Engineer: The target is a VRR-NUC domain-containing protein from Lactobacillales.

Target sequence: MQIENDIENYLIKKVELLGGLCMKFVSPGRRGVPDRIILIDGKTFFVELKRPGGVLRKDQLKMKEKFEKQGISVYVVETKQKADVLLTVIQQ

Starting nanobody, numbered sequentially along the chain: QVQLQESGGGLVQPGGSLRLSCAASGRIGSNNVMSWFRQAPGKEREFVAVARWSDGATFYADSVQGRFTVSRDDAKNTVYLQMNSLKPEDTAVYYCAIRRIGGSRNGITYWGQGTQVTVSA

The two are predicted to dock like this:
Amino acid sequence: MQIENDIENYLIKKVELLGGLCMKFVSPGRRGVPDRIILIDGKTFFVELKRPGGVLRKDQLKMKEKFEKQGISVYVVETKQKADVLLTVIQQ
Amino acid sequence: QVQLQESGGGLVQPGGSLRLSCAASGRIGSNNVMSWFRQAPGKEREFVAVARWSDGATFYADSVQGRFTVSRDDAKNTVYLQMNSLKPEDTAVYYCAIRRIGGSRNGITYWGQGTQVTVSA
């Protein structure tokens, strides 16, 4: 309840402060899609949220690989430090 | 378009404080976010703090939360970074950046030249 939600809220609030949208991402009928999509300044980012120490499930890993074959990164965020790295990338 | 100049860097002992300034060359509209970044030798540039110009909302990287404070002076088109309880790992070149939101040129980031902060025993 609280640790993954804390990281998610941390990311959402900071993306929104920067003028972006951080929305839940769903693809009905497909497993393992990233948890969130970030839209900011004409750019799109996909994020998989995990608890500290968490790892991607097999279907999530496969989907990340599929995204990457299309030239789209999926950022795995399991700590506030990792969220801050993403926030740095977003601002560049 | 916008030019930024950082100042206030220097050499300080651990536990000390510094105040950085970032002056903008033109008026900063409410549609701007001003950020502080830093880059240590051999490391990637990292986010430090953000100030939203419209309402003064701020947030900080987890590593500096509680030690650093961002503030602004609208009349001087200047944002400040008060750095307290400095540690050797805070040693870096500090950059100010401005990003416009909601305009025709969304997402364009303008960077300052940087100011050196060195925290050494």
């Amino acid at each position: 309840m609280q640790i993954e939600n804390d990281i998610e809220n941390y990311l959402i609030k900071k993306v929104e402060l920067l003028g972006g949208l951080c929305m839940k991402f769903v693809s009905p009928g497909r497993r393992g899609v990233p948890d969130r999509i970030i839209l900011i300044d004409g750019k799109t980012f996909f994020v998989e949220l995990k608890r500290p120490g968490g790892v991607l499930r097999k279907d999530q890993l496969k989907m990340k690989e599929k995204f990457e074959k299309q030239g789209i990164s999926v950022y795995v965020v399991e700590t506030k430090q990792k969220a801050d790295v993403l926030l740095t990338v977003i601002q560049q | 378009q916008v030019q930024l100049q950082e100042s206030g860097g220097g050499l300080v002992q651990p536990g000390g404080s510094l105040r950085l300034s970032c002056a903008a060359s033109g008026r900063i509209g409410s549609n701007n976010v001003m950020s502080w970044f830093r880059q240590a030798p051999g490391k990637e540039r990292e986010f430090v703090a953000v100030a939203r110009w419209s309402d003064g909302a701020t947030f900080y990287a987890d590593s500096v939360q509680g030690r650093f404070t961002v503030s602004r002076d609208d009349a001087k088109n200047t944002v400040y970074l008060q750095m307290n309880s400095l540690k050797p790992e805070d040693t870096a070149v500090y950059y100010c950046a401005i990003r416009r939101i909601g305009g025709s040129r969304n997402g364009i980031t303008y960077w300052g030249q940087g100011t050196q902060v060195t925290v050494s025993a």

Analyst: All structures and binding outcomes here are computational predictions, and none has been measured.

Engineer: What does p.Ile108Pro do in the binder's CDR3?

Analyst: The calculation strongly disfavors it. Ile108 has no consistent contact with the target, yet with proline the binder cannot be placed reliably. Lost contacts don't explain that, though proline's restricted backbone may distort the loop. The starting design remains the running best.

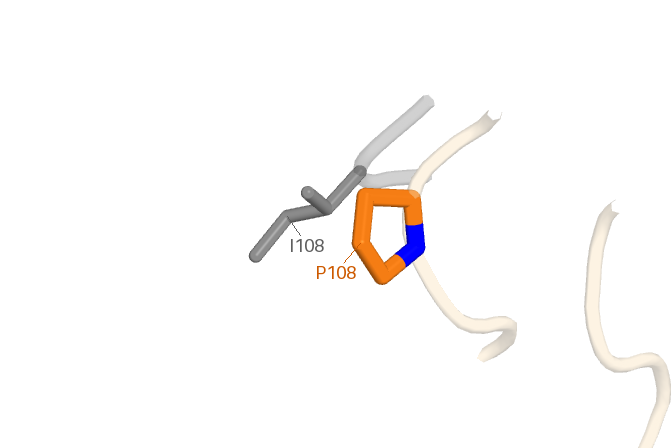
The p.Ile108Pro site, with the old side chain gray and the new one orange; target residues, blue in close-ups, are too distant to appear here. Throughout, dashed lines are the polar contacts of just the one model drawn; only those that persist from model to model count as bonds in the text.

Engineer: How about p.Ile101Val, in the same loop?

Analyst: It is disfavored, so isoleucine stays. Ile101 rests against the target's loop residue Gly19, whereas valine, one carbon smaller, only grazes Leu18 and Gly19. The extra reach probably matters against a glycine, which has no side chain to close the gap.

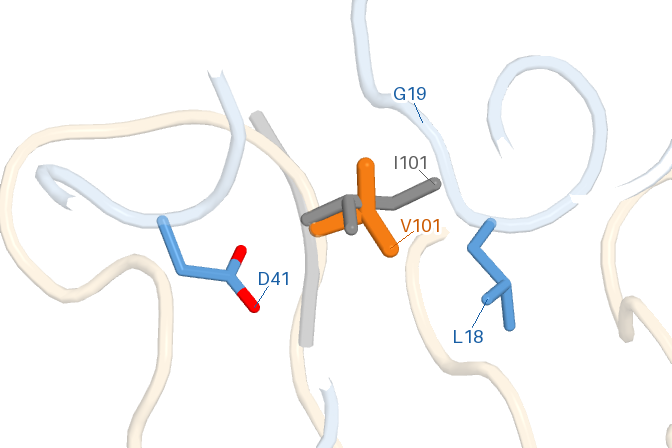
The p.Ile101Val change beside target Leu18, Gly19 and Asp41.

Engineer: And p.Val33Tyr in CDR1?

Analyst: That variant is heavily disfavored. Val33 lightly brushes the target's helical Leu17 and Leu18, and tyrosine leaves no dependable model of the complex. A large aromatic ring may not fit so near the helix.

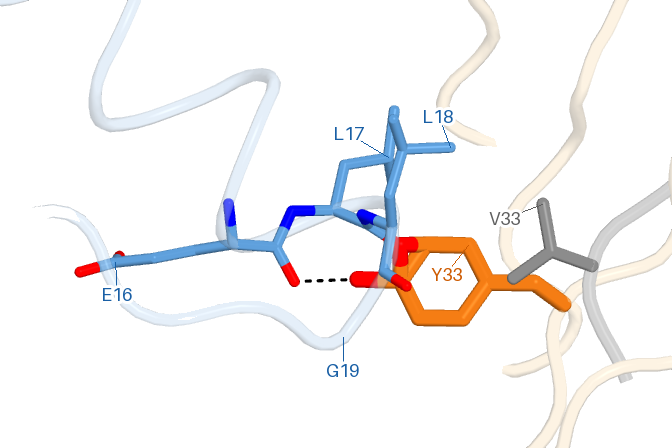
The p.Val33Tyr change with target Glu16, Leu17, Leu18 and Gly19.

Engineer: What happens with p.Arg52Ser in CDR2?

Analyst: It is disfavored by a wide margin. Arg52 lies against target Leu17, and with serine the binding arrangement becomes uncertain. Arginine's long hydrocarbon stem can cover a leucine, which serine is presumably too short to do.

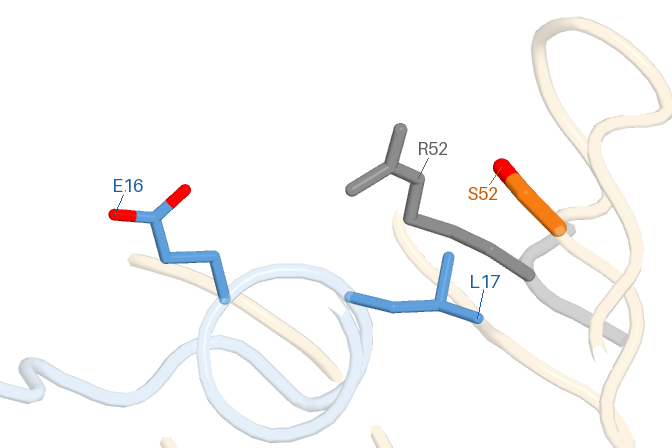
The p.Arg52Ser change near target Glu16 and Leu17.

Engineer: How does p.Arg99Gln fare in CDR3?

Analyst: The calculation strongly disfavors it. Arg99 sits against target Leu18 and Asp41, hydrogen-bonding to the backbone of the first and forming a salt bridge with the second. The glutamine variant has no reliable placement. Glutamine can still donate hydrogen bonds, so the missing charge and reach are the likely problem.

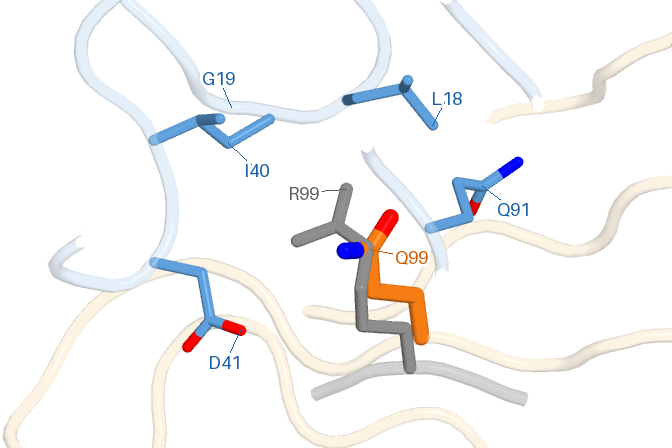
The p.Arg99Gln change among target Leu18, Gly19, Ile40, Asp41 and Gln91.

Engineer: What about p.Asn106Tyr, further along CDR3?

Analyst: This change is favored and enters the running best. Asn106 only skims target Asp41, and tyrosine has no consistent partner in this model. The binder also loses the hydrogen bond from its Tyr60 backbone to target Lys14, and the packing of its Ile101 against target Gly19. These contacts don't explain the gain.

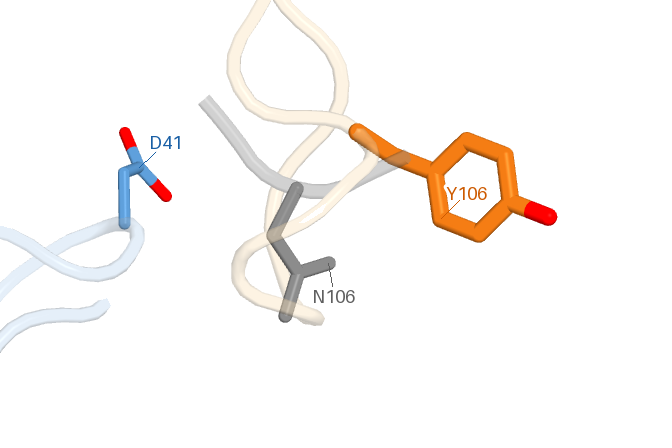
The p.Asn106Tyr change with target Asp41.

Engineer: With Tyr106 in place, what does the neighboring p.Gly107Ser do?

Analyst: It is neither favored nor disfavored, so glycine stays. Gly107 makes glancing contact with target Asp41, while serine packs against it and adds a hydrogen bond. That bond may only repay the cost of taking both polar groups away from water.

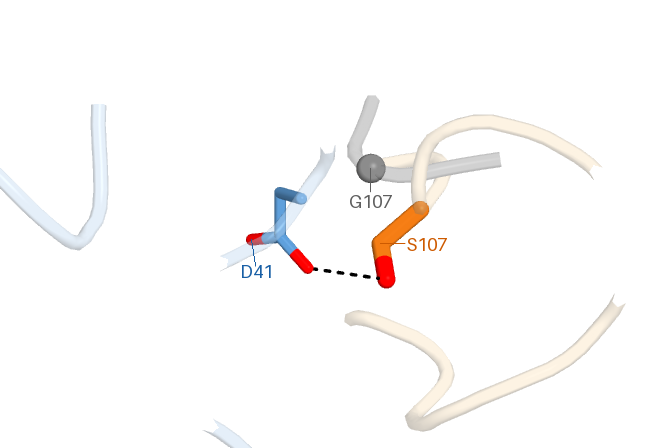
The p.Gly107Ser change beside target Asp41.

Engineer: And p.Ala57Trp in CDR2?

Analyst: It is sharply disfavored. Alanine's methyl group sits against target Leu17, and with tryptophan no convincing complex emerges. I infer that this spot is too tight for an indole ring, even though its partner is hydrophobic.

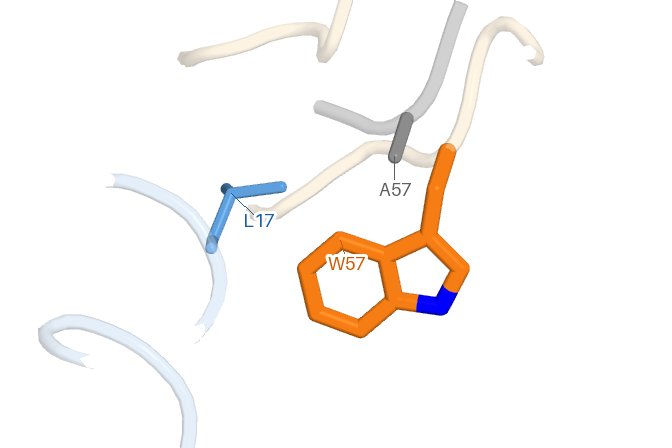
The p.Ala57Trp change next to target Leu17.

Engineer: What comes of p.Val50Ser, also in CDR2?

Analyst: The calculation heavily disfavors it. In the running best, Val50 only brushes target Leu17, Leu18 and Gln91, yet serine leaves the binder's position unresolved. Valine may help maintain a nonpolar surface facing the leucines, or support the binder's own strand.

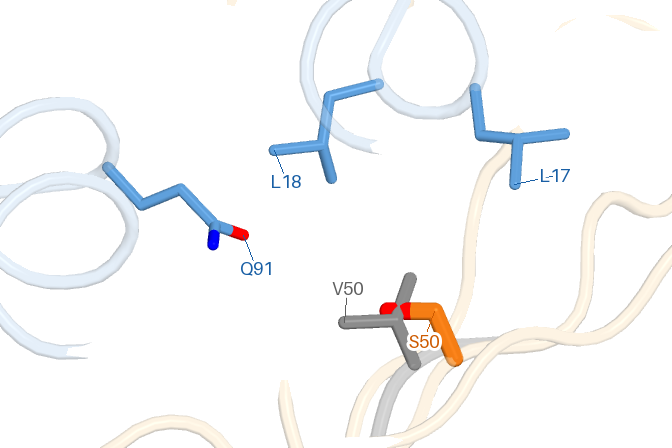
The p.Val50Ser change with target Leu17, Leu18 and Gln91.

Engineer: How does p.Ser35Thr in CDR1 compare?

Analyst: It is favored, and Thr35 joins Tyr106 in the running best. Both serine and threonine hydrogen-bond to target Gln91, so the contacts alone don't account for the difference. Threonine's added methyl may steady the hydroxyl or suit the local backbone.

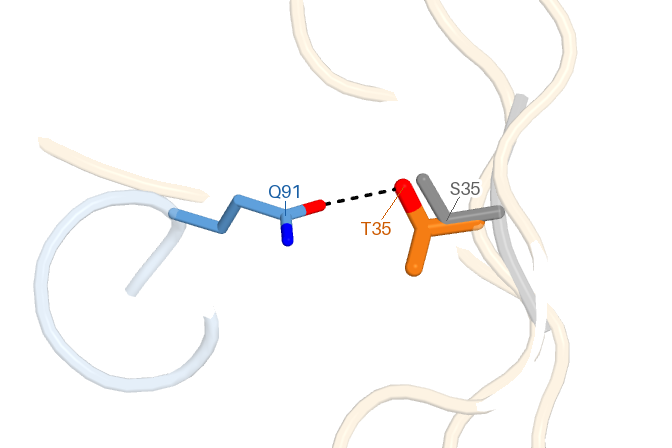
The p.Ser35Thr change beside target Gln91.

Engineer: What about p.Thr35Leu at that same position?

Analyst: That is strongly disfavored, and threonine stays. Thr35 hydrogen-bonds to target Gln91, while the leucine variant gives no trustworthy complex. Leucine removes the hydroxyl and adds bulk, and either could be responsible. Together, the three residues suggest a preference for a small hydrogen-bonding side chain.

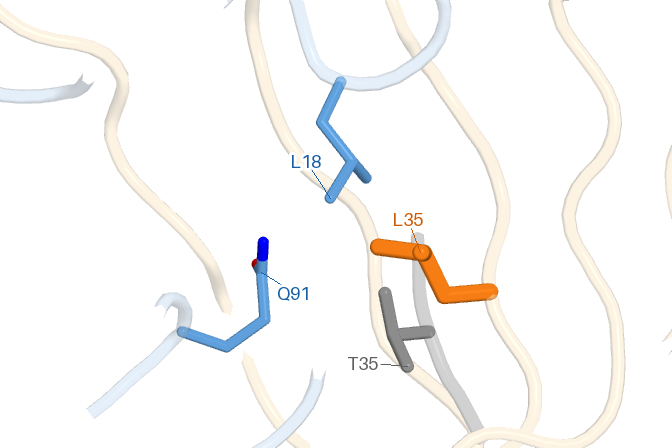
The p.Thr35Leu change near target Leu18 and Gln91.

Engineer: What does p.Phe59Ile do in CDR2?

Analyst: The calculation has no clear preference, so the running best keeps phenylalanine. Isoleucine lies against the same target residues, Lys14, Leu17 and Leu18, and the backbone of binder Asp62 gains a hydrogen bond to target Tyr10. The aromatic ring appears dispensable.

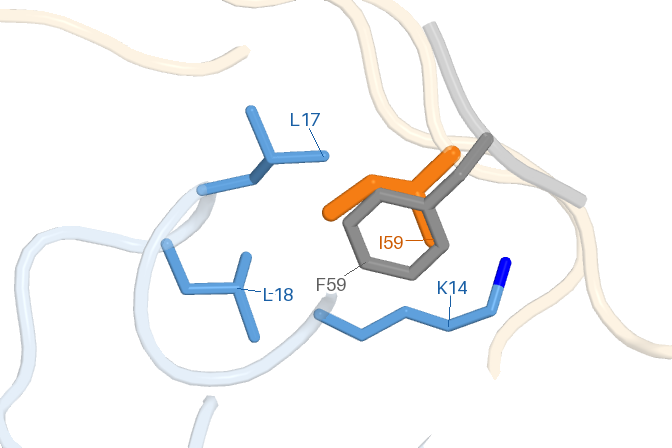
The p.Phe59Ile change with target Lys14, Leu17 and Leu18.

Engineer: And p.Phe59Asp?

Analyst: The calculation favors it, and Asp59 is carried forward. Aspartate gives up phenylalanine's contact with target Leu18, still packs against Lys14 and Leu17, and forms salt bridges with Lys13 and Lys14. Since another hydrophobic residue makes little difference here, pairing with the lysines is a plausible reason for the gain.

Framework contacts shift too, and may contribute. Binder Glu44 now meets target Val85, and binder Arg45 rests on target Thr88 and hydrogen-bonds to it through its own backbone. The backbone of binder Asp62 loses its bond to target Asp84.

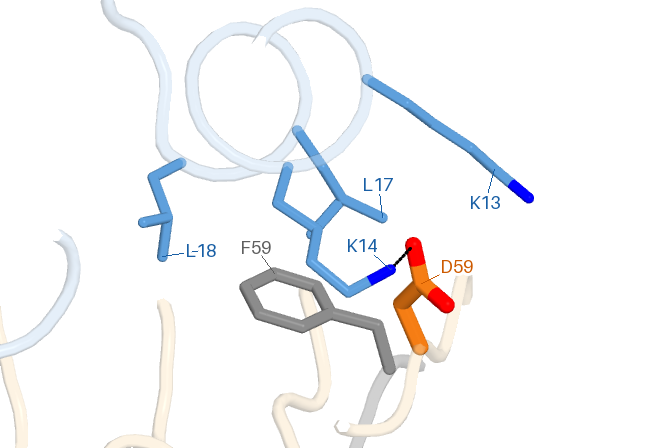
The p.Phe59Asp change among target Lys13, Lys14, Leu17 and Leu18.

Engineer: Back in CDR1, how does p.Val33Glu fare?

Analyst: It is disfavored by a large margin. Valine still only grazes target Leu17 and Leu18, and with glutamate the binder has no dependable placement. A charge beside those leucines may be costly. Tyrosine and glutamate are both larger and more polar than valine, which suggests this position suits something compact and nonpolar.

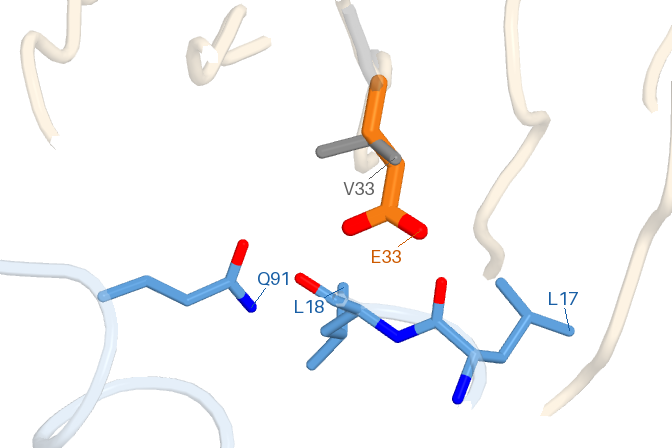
The p.Val33Glu variant laid onto the earlier design's pose, with target Leu17, Leu18 and Gln91.

Engineer: What about p.Arg99Asp in CDR3?

Analyst: The calculation strongly disfavors it. Here Arg99 hydrogen-bonds to the target's Leu18 backbone, pairs with Asp41 and leans on Gln91. Aspartate yields no reliable complex, plausibly because it is short and would repel Asp41. Neutral glutamine also fares badly, so repulsion is unlikely to be the whole explanation.

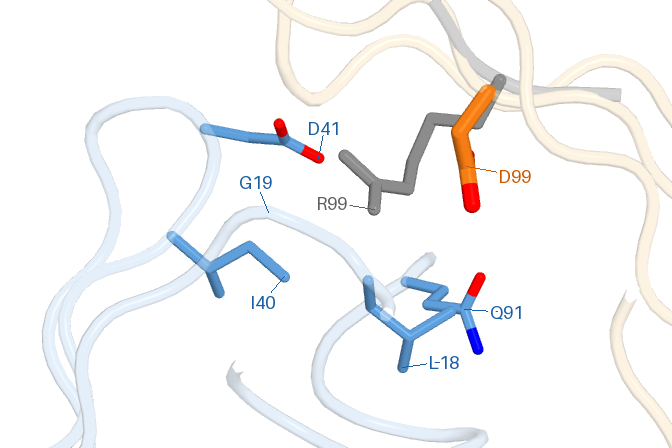
The p.Arg99Asp variant laid onto the earlier design's pose, with target Leu18, Gly19, Ile40, Asp41 and Gln91.

Engineer: And p.Tyr106Pro in that loop?

Analyst: It comes out about level, so tyrosine stays. Tyr106 now packs against target Asp41, and proline does likewise. The backbone of binder Gly107 gains a hydrogen bond to Asp41, while binder Arg99 and Ile101 lose their packing against target Gln91 and Leu18, respectively. These shifts may offset one another, and an aromatic side chain doesn't seem essential.

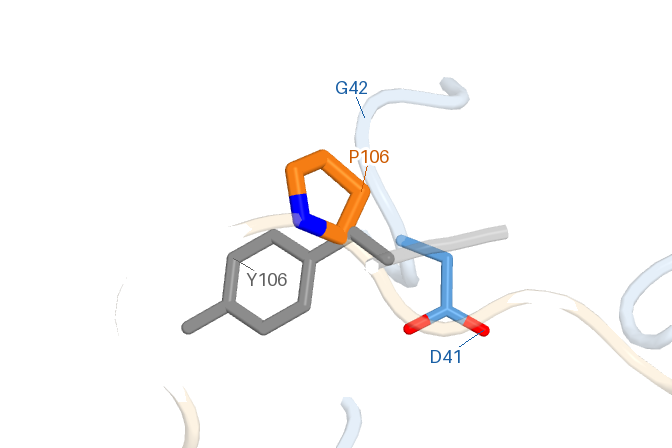
The p.Tyr106Pro change beside target Asp41 and Gly42.

Engineer: Which design is best overall?

Analyst: The one combining p.Ser35Thr, p.Phe59Asp and p.Asn106Tyr. The calculation strongly favors it over the start, and its interface is predicted with confidence.

Its sequence is: QVQLQESGGGLVQPGGSLRLSCAASGRIGSNNVMTWFRQAPGKEREFVAVARWSDGATDYADSVQGRFTVSRDDAKNTVYLQMNSLKPEDTAVYYCAIRRIGGSRYGITYWGQGTQVTVSA

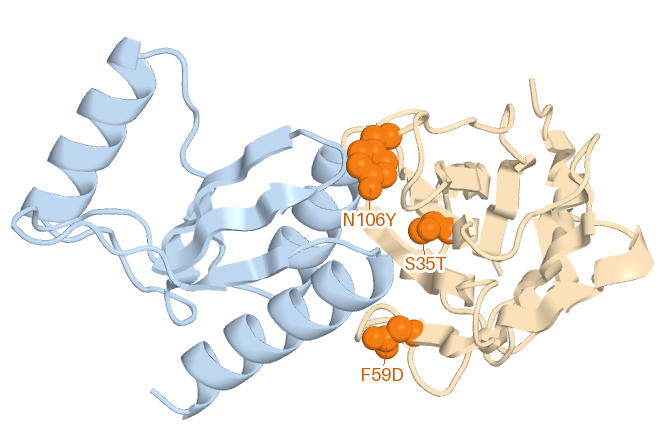
The whole final complex, with the target pale blue, the binder pale orange and the side chains that differ from the start as orange spheres.

Engineer: So what does this target want from a binder?

Analyst: The predictions favor close packing around the target's Leu17 and Leu18, with complementary charges on either side. That means aspartate at binder position 59 for target Lys13 and Lys14, and arginine at 99 for target Asp41 and the Leu18 backbone. Around the leucines and Gly19, they favor the binder's compact Val33, Val50 and Ala57, along with the reach of Arg52 and Ile101. Position 35 suits a small hydroxyl-bearing residue facing target Gln91, preferably threonine. At 106, tyrosine is favored over asparagine and proline does about as well, while 107 accepts glycine or serine.

The framework carries much of the modelled interface too, although no variant tests it. Binder Phe37, Glu44, Arg45, Glu46 and Phe47 cover the target's helical stretch from Gln81 to Gln91, and binder Asp62 forms a salt bridge with target Lys80.

The predictions argue against bulk at binder positions 33, 35 and 57, negative charge at 33, serine at 50, shorter side chains at 52, 99 and 101, and proline at 108. Even a position with little or no target contact can be very sensitive to change.